# Editing a nanobody against cyanophage Pam3 gp18

The target is a protein containing the gp18 plug domain of the cyanophage Pam3 baseplate. The site combines a loop carrying arginine, asparagine and phenylalanine with hydrophobic patches and nearby acidic residues.

Target: MIYITVPDENDSLSQITINETDYNIRFTYNECYDYWSFGLYNSDEEPVVAMTRIVPNFPLFHFYSGGSLPDGVFGCISDTEKVGREAFNEGTAEFVFIPSDEMDE

Starting nanobody: QVQLQESGGGLVQPGGSLRLSCAASGSIDGNFNMGWYRQDPGKGRELVALIFGDGKKVYAGSVKGRFTISRDNAKNTVYLEMSSLKPEDTAVYYCNANREEDDDDVEQFWGQGTQVTVSS

Here is the predicted structure of the unmutated complex.
């Protein structure tokens, strides 16, 4: 399981390596509706995971690009239903990736 | 509404075993992901084990090979079989159930917790 740092910024783009493949991950915070979103881009800056609202759930993303998805699931661990602006900074929420090879049938 | 009730916690010696149970009341089906989390005082909850709606399972690295998660959909119950227990496994263990709802609403439910203490 990989714990992913969510930067303390309303819009950020960071590099992340998943299963030896480099991606760019974008986090945005919507001040109007008080929610976070993430998106994933390959090394050619093509979207792999469209911007998806972060809620306490596994899996988070439902889909959609024709590109290669990372082999696993993204999720958010949270003490509360609301993942607010400070949730990742305070440690009440954590954004994670679970590789498929860490999942048992 | 779903209510989760944990049981099976207690005091056990190092190397011992425990079985935690989490019974769900209300409408839980195979669309819910269920899991066990644990918490030290003053810290956030750490994932211990997760079982997805499709039956795939995830374990924290510190418990892999020692703990086994399973669910019985007929009884609306999830289990955590803990073996080779260590003092560092001492925590309050919480059951969780969640699923995605339309328009980003999430149904998430927590149990009240059961204490596990591993001490000689």
């Amino acid at each position: 399981m990989i714990y992913i740092t969510v930067p303390d910024e309303n819009d950020s783009l960071s590099q992340i390596t998943i299963n030896e493949t480099d991606y760019n991950i974008r986090f945005t915070y919507n001040e109007c509706y008080d929610y976070w979103s993430f998106g994933l881009y390959n090394s050619d800056e093509e979207p792999v995971v469209a911007m998806t609202r972060i809620v306490p759930n596994f899996p988070l993303f439902h889909f959609y690009s024709g590109g290669s998805l990372p082999d696993g699931v993204f999720g958010c661990i949270s003490d509360t239903e609301k993942v607010g602006r400070e949730a990742f900074n305070e440690g009440t929420a954590e954004f994670v990736f679970i590789p498929s090879d860490e999942m048992d049938e | 509404q779903v209510q989760l009730q944990e049981s099976g916690g207690g005091l056990v010696q190092p190397g011992g075993s425990l079985r935690l149970s989490c019974a769900a009341s209300g409408s839980i089906d195979g669309n819910f992901n269920m899991g066990w989390y644990r918490q030290d005082p003053g810290k956030g909850r750490e994932l211990v084990a997760l079982i997805f709606g499709d039956g795939k399972k995830v374990y924290a690295g510190s418990v892999k090979g020692r703990f086994t998660i399973s669910r019985d959909n007929a009884k609306n119950t999830v289990y955590l079989e803990m073996s080779s227990l260590k003092p560092e496994d001492t925590a309050v263990y919480y059951c969780n159930a969640n699923r995605e709802e339309d328009d980003d609403d999430v149904e998430q439910f927590w149990g009240q917790g059961t204490q596990v203490t591993v001490s000689s």

All structures and outcomes here are computed rather than measured. Numbering is sequential along each chain, not an antibody scheme. Each variant edits the best design so far, and residues belong to the nanobody unless marked as the target's.

## Asp104→Asn

Q: Asp104, in CDR3, forms a salt bridge with target Arg53. Does Asn improve predicted binding?

A: No, it is on a par, so Asp stays. Asn104 only grazes target Val55, while Glu100 gains contact with target Phe61. The salt bridge appears dispensable.

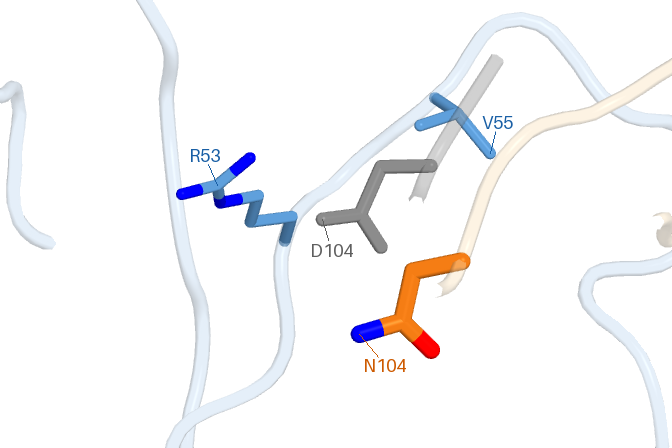
Asp104→Asn near target Arg53 and Val55, with the old side chain gray, the new one orange and target residues blue. Throughout, dashed lines are the polar contacts of just the one model drawn; the discussion ignores those that don't recur across predictions.

## Leu50→Ile/Val106→Ser

Q: Leu50, in CDR2, rests against target Phe58, and Val106, in CDR3, against target Val55. Is this variant predicted to bind more strongly or more weakly?

A: More weakly, with no reliable pose. Either reshaping one hydrophobic contact or making the other polar could be responsible.

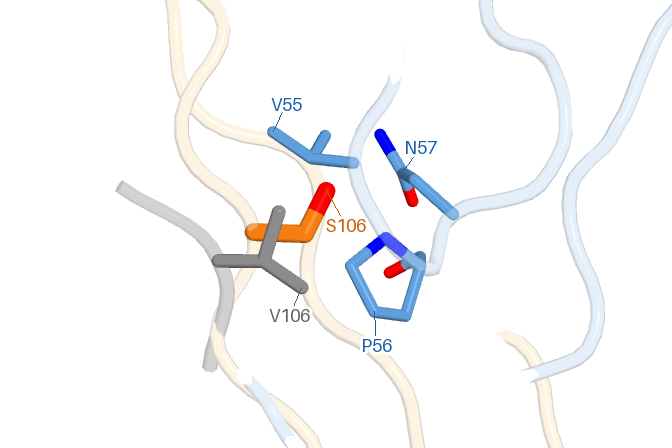
Val106→Ser overlaid on the earlier pose, near target Val55, Pro56 and Asn57.

## Asn33→Leu/Glu107→Ser

Q: Asn33, in CDR1, hydrogen-bonds to the backbone of target Phe58; Glu107, in CDR3, has no lasting contact. What is the likely effect?

A: A predicted gain in binding, and both edits are kept. Leu33 packs against target Asn57 and Phe58, and Ser107 brushes target Glu81. Gln108 also meets that glutamate, and Asp105 forms a salt bridge with target Arg53. Better packing, less charge repulsion, or both may help.

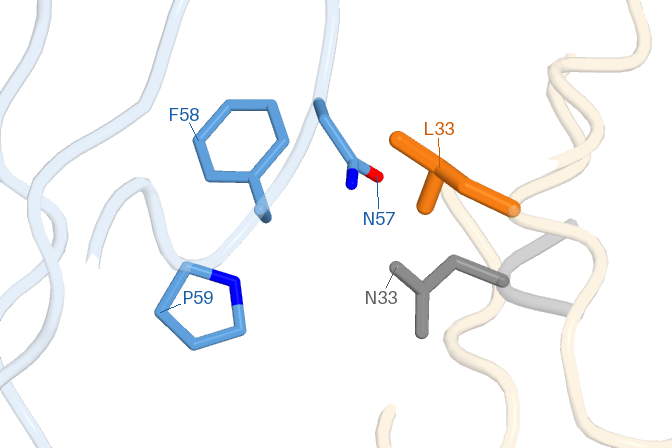
Asn33→Leu near target Asn57, Phe58 and Pro59.

## Val58→Leu/Ser107→Glu

Q: Val58, in CDR2, contacts target Ile98 and Met103; Ser107 brushes target Glu81. True or false: these edits barely change predicted binding.

A: False; it deteriorates sharply, leaving no credible pose. Leucine may crowd its patch, or the restored acid may repel target Glu81.

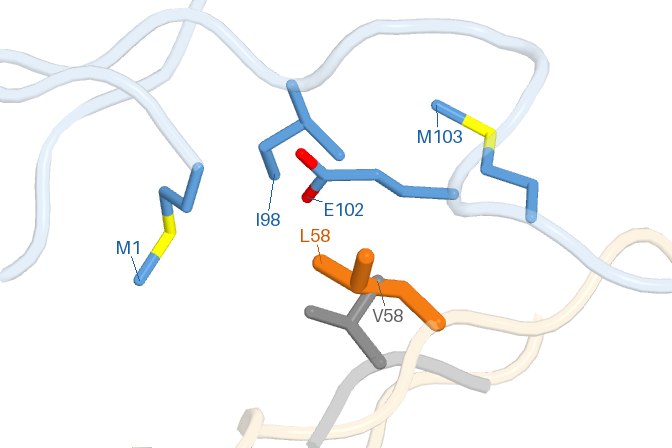
Val58→Leu near target Met1, Ile98 and Met103.

## Lys57→Ile/Gln108→Trp

Q: Lys57, in CDR2, shares a backbone hydrogen bond with target Asp104. Gln108, in CDR3, hydrogen-bonds to target Ser78 and Glu81 and touches target Thr80. Does this variant lose predicted affinity?

A: Yes, a great deal. Ile57 keeps the backbone bond and packs against target Asp104. Trp108 contacts target Pro56, Thr80 and Glu81 without glutamine's hydrogen bonds, and Asp105 loses its salt bridge. Bulk may be a poor substitute for those bonds, though losing lysine's charge could also matter.

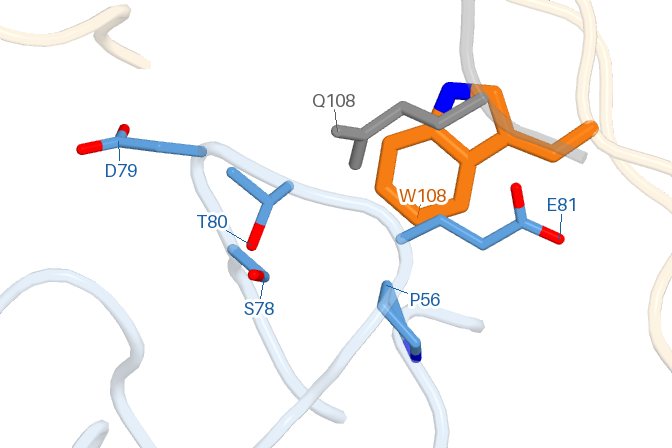
Gln108→Trp near target Pro56, Ser78, Thr80 and Glu81.

## Lys57→Thr/Gln108→Glu

Q: Lys57 bonds to target Asp104, and Gln108 to target Ser78 and Glu81. Do these replacements improve predicted binding?

A: No, it declines steeply, and the pose is uncertain. Both edits make the nanobody more negative beside target acids, and glutamate's side chain cannot donate hydrogen bonds as glutamine's does.

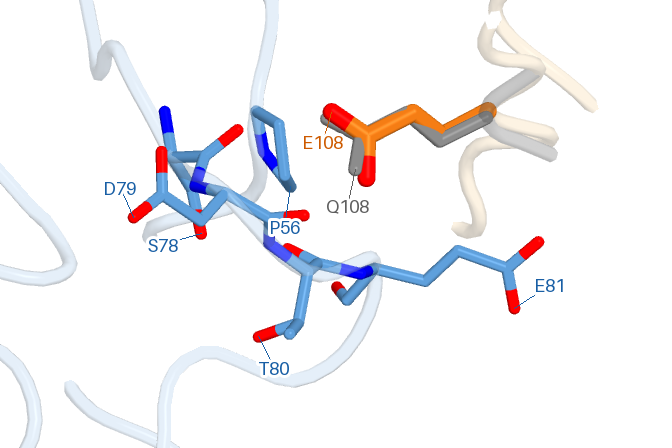
Gln108→Glu overlaid on the earlier pose, near target Ser78, Asp79, Thr80 and Glu81.

## Leu50→Pro

Q: Leu50 lies against target Phe58. Does proline make a stronger or weaker predicted binder?

A: A much weaker one, without a dependable pose. Proline has less reach and no backbone NH, so it may both lose the contact and distort the strand.

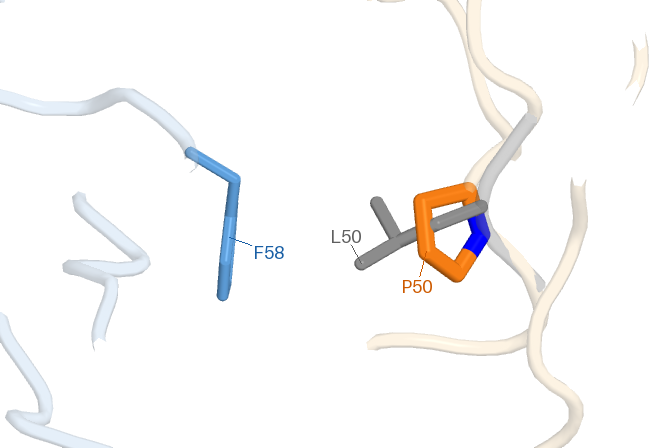
Leu50→Pro overlaid on the earlier pose, near target Phe58.

## Phe52→Asn/Asn98→Tyr

Q: Phe52, in CDR2, contacts target Phe58; Asn98, in CDR3, just reaches target Pro56. What is the likely effect?

A: A large predicted loss, with no convincing pose. Asn52 may give up hydrophobic packing, or Tyr98 may not fit.

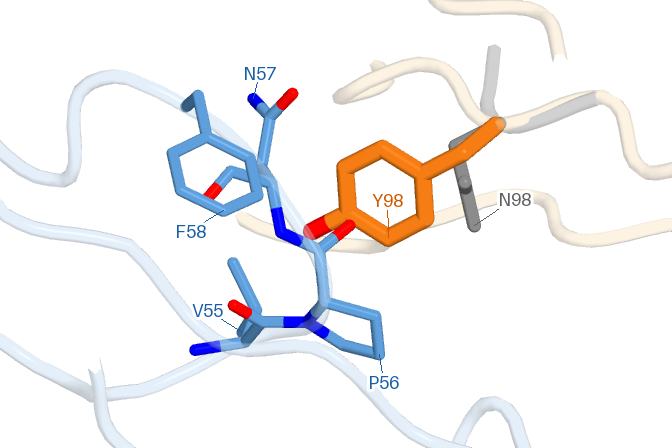
Asn98→Tyr overlaid on the earlier pose, near target Val55, Pro56, Asn57 and Phe58.

## Val58→Met/Ser107→Val

Q: Val58 sits against target Ile98 and Met103, and Ser107 skims target Glu81. True or false: predicted binding changes very little.

A: False; it deteriorates greatly. Met58 contacts target Met1 and Ile98, leaving target Met103 to Phe52, while Val107 makes no lasting contact. The patch may prefer compact valine, but the edits are not tested separately.

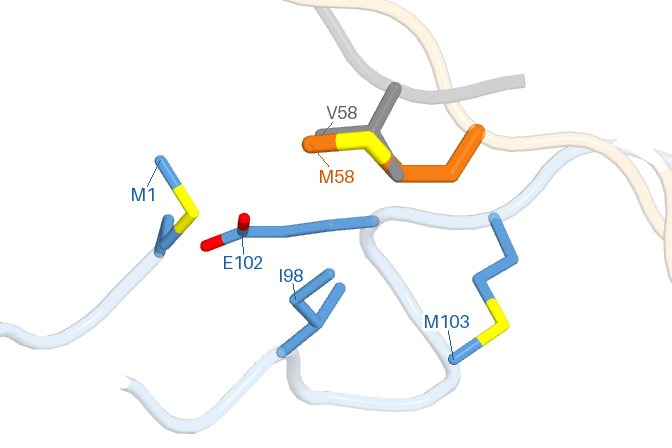
Val58→Met near target Met1, Ile98 and Met103.

## Leu50→Asp/Asp104→Lys

Q: Leu50 touches target Phe58, and the nanobody's Asp104 now packs against target Arg53. Is predicted affinity lost?

A: Yes, heavily, and no clear pose emerges. An acid against an aromatic ring and a lysine beside an arginine are both plausible causes.

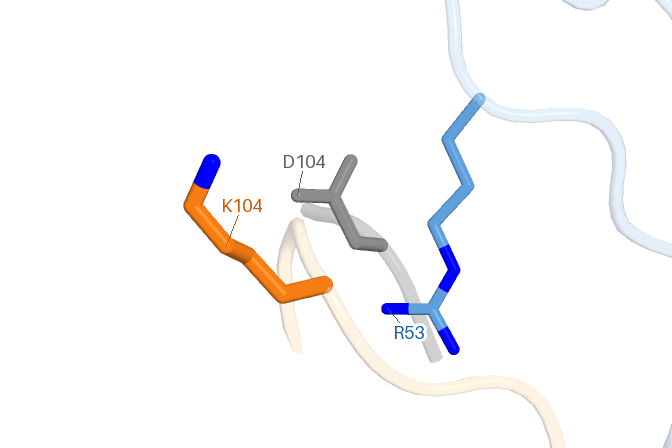
Asp104→Lys overlaid on the earlier pose, near target Arg53.

## Asn98→His/Val106→His

Q: Asn98 grazes target Pro56, and Val106 nestles against target Val55 and Asn57. Do histidines improve predicted binding?

A: No, it declines sharply, with no trustworthy pose. Either ring may be too bulky against this loop.

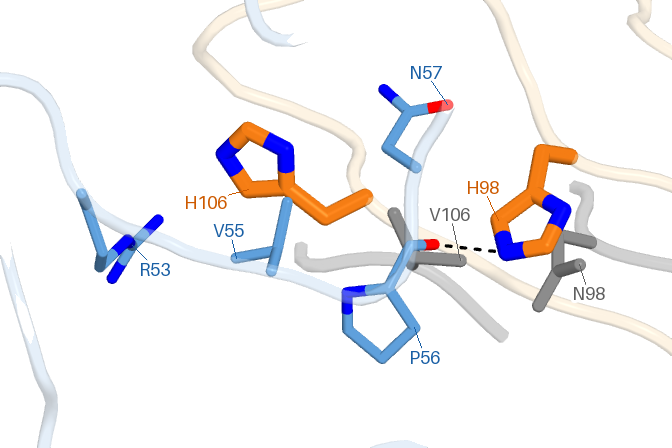
Asn98→His/Val106→His near target Arg53, Val55, Pro56 and Asn57.

## Ser107→Asp

Q: Ser107 lightly touches target Glu81. Is the Asp variant a stronger or weaker predicted binder?

A: A weaker one. Asp107 makes no lasting contact, and Asp105 loses its salt bridge. Repulsion from target Glu81 is a likely reason, consistent with the poorer showing of designs carrying Glu107.

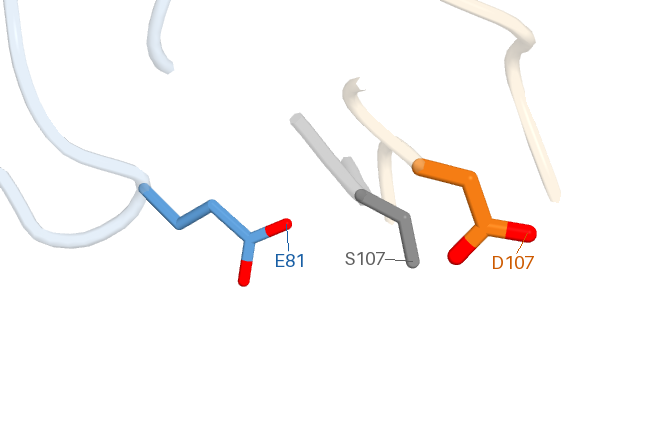
Ser107→Asp near target Glu81.

## Glu100→Gln/Asp104→Asn

Q: Glu100, in CDR3, skims target Asn57 and His62; Asp104 rests on target Arg53. What is the likely effect?

A: A predicted gain, and both edits carry forward. Gln100 hydrogen-bonds to target Asn57, Asn104 stays against target Arg53, and Phe52 reaches target Met103, although Asp105 loses its salt bridge. Asn104 alone made little difference earlier, which points tentatively to Gln100, whose amide can both donate and accept hydrogen bonds.

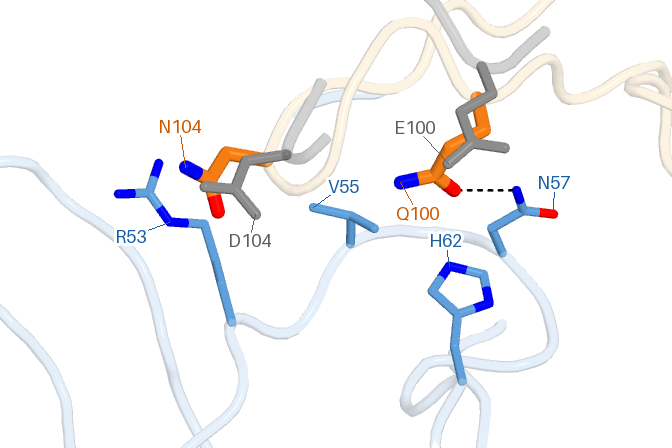
Glu100→Gln/Asp104→Asn near target Arg53, Val55, Asn57 and His62.

## Asn104→Tyr

Q: Asn104 leans on target Arg53. True or false: tyrosine changes predicted binding very little.

A: True, so Asn stays. Tyr104 makes the same contact, suggesting room for quite different side chains.

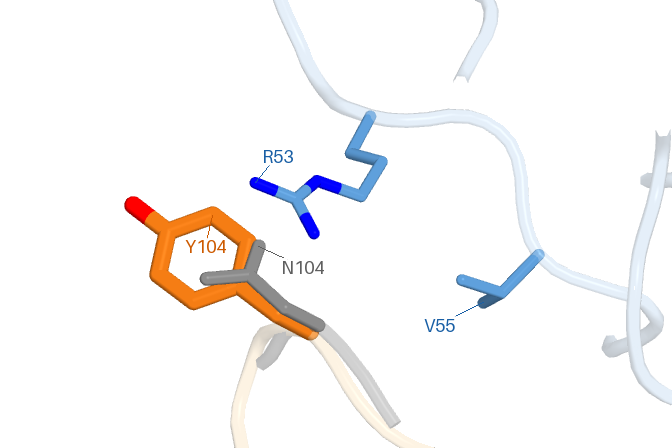
Asn104→Tyr near target Arg53 and Val55.

## Phe52→Met

Q: Phe52 contacts target Phe58 and Met103. Does the Met variant lose predicted affinity?

A: No, it gains, and becomes the best design so far. Met52 keeps both contacts, and Gln108 adds a hydrogen bond to the backbone of target Glu81. A flexible hydrophobic chain may fit more comfortably than a rigid ring.

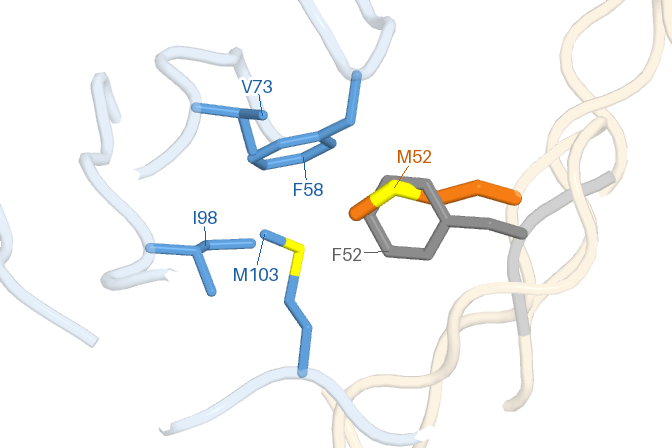
Phe52→Met near target Phe58, Val73, Ile98 and Met103.

## Asn104→Gly

Q: Asn104 still rests on target Arg53. Does glycine improve predicted binding?

A: No, it falls steeply, and the pose becomes unreliable. Since Asp, Asn and Tyr all serve here, the problem may be having no side chain, which also loosens the loop.

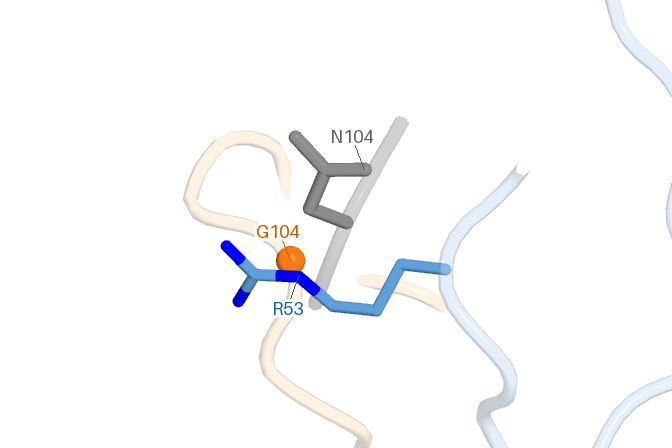
Asn104→Gly overlaid on the earlier pose, near target Arg53.

## Met52→Val

Q: Met52 spans target Phe58 and Met103. Does valine give a stronger or weaker predicted binder?

A: A far weaker one. Val52 makes no lasting contact and the pose shifts: Leu50 leaves target Phe58, and Leu33 and Gln100 leave target Asn57. New contacts, including a salt bridge from Lys64 to target Asp104, do not compensate. Valine is probably too short to fill the space.

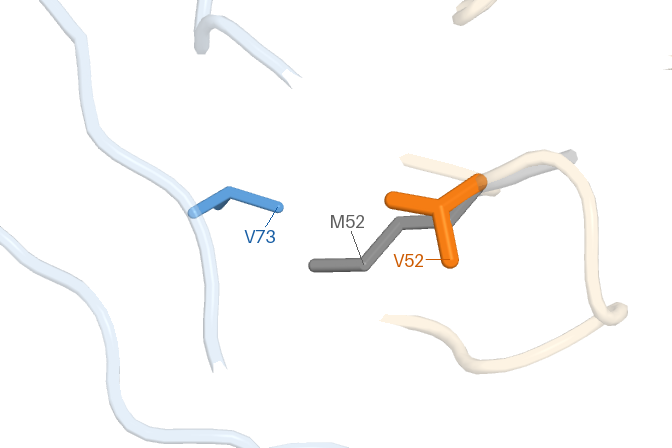
Met52→Val near target Val73, with the old nanobody overlaid on the new pose.

## Leu33→Thr/Gln100→His

Q: Leu33 covers target Asn57 and Phe58, and Gln100 hydrogen-bonds to target Asn57. What is the likely effect?

A: A large predicted loss. Thr33 trades packing for a hydrogen bond to the backbone of target Phe58, and His100 touches target Asn57 without bonding. Gln108 also loses its hold on target Thr80. Either edit could be responsible.

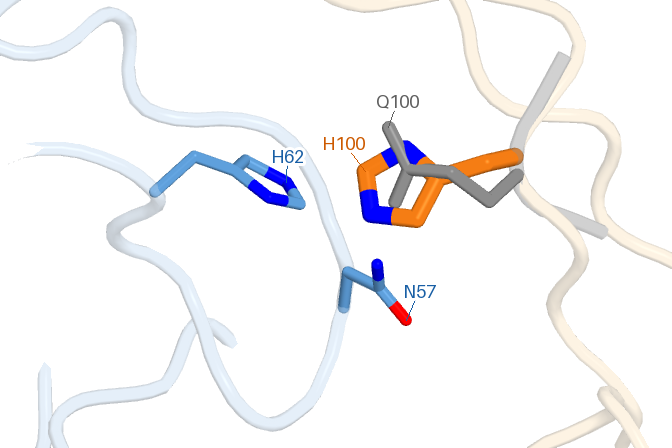
Gln100→His near target Asn57 and His62.

## Asn98→Thr

Q: Asn98 only grazes target Pro56. True or false: threonine barely changes predicted binding.

A: False; it deteriorates greatly, with no reliable pose. So slight a contact does not explain this; Asn98 may instead support the shape of CDR3.

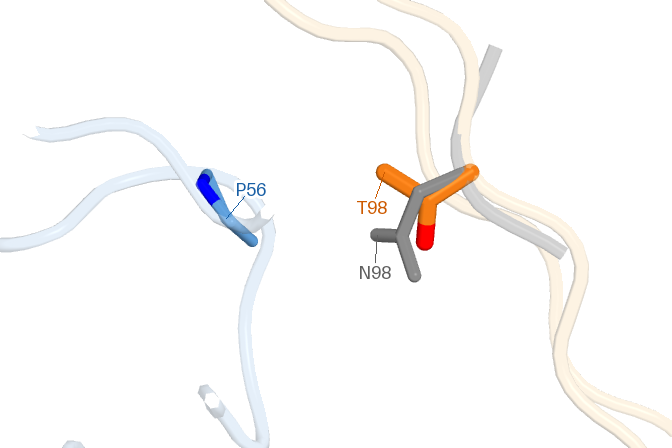
Asn98→Thr overlaid on the earlier pose, near target Pro56.

## What this target wants

The best design overall carries Asn33→Leu/Phe52→Met/Glu100→Gln/Asp104→Asn/Glu107→Ser. It is predicted to bind far better than the start, with a confidently modelled interface.

Final nanobody: QVQLQESGGGLVQPGGSLRLSCAASGSIDGNFLMGWYRQDPGKGRELVALIMGDGKKVYAGSVKGRFTISRDNAKNTVYLEMSSLKPEDTAVYYCNANRQEDDNDVSQFWGQGTQVTVSS

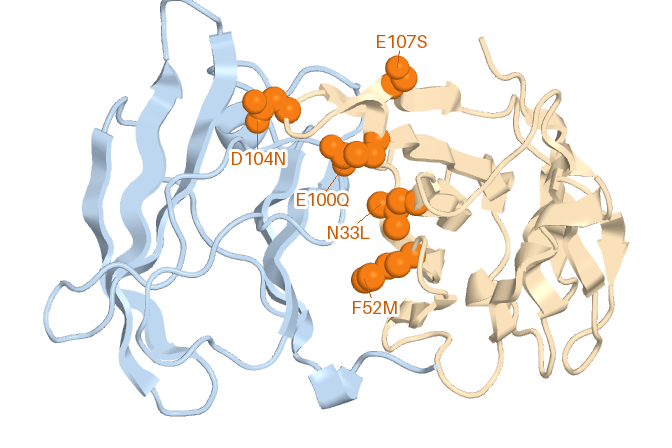
The final complex, with the target pale blue, the nanobody pale orange and the changed side chains as orange spheres.

The predictions favor hydrophobic side chains around target Phe58: Leu33, Leu50 and a long, flexible Met52 that also reaches target Met103. Compact valines at 58 and 106 suit the target's Ile98/Met103 patch and Val55 loop, though their replacements are tested only alongside other edits. Framework residues Tyr37, Leu47 and Trp110, never varied, contact target Ile77, Met1 and Asp79.

The favored polar contacts are uncharged: Gln100 bonds to target Asn57, Gln108 to the target backbone at Ser78, Thr80 and Glu81, and the backbone of Lys57 to target Asp104. The nanobody's position 104 accepts varied side chains beside target Arg53 and needs no salt bridge.

The predictions argue against an acid at 107, proline at 50, a short side chain at 52, glycine at 104, and replacing Asn98, however little it touches the target.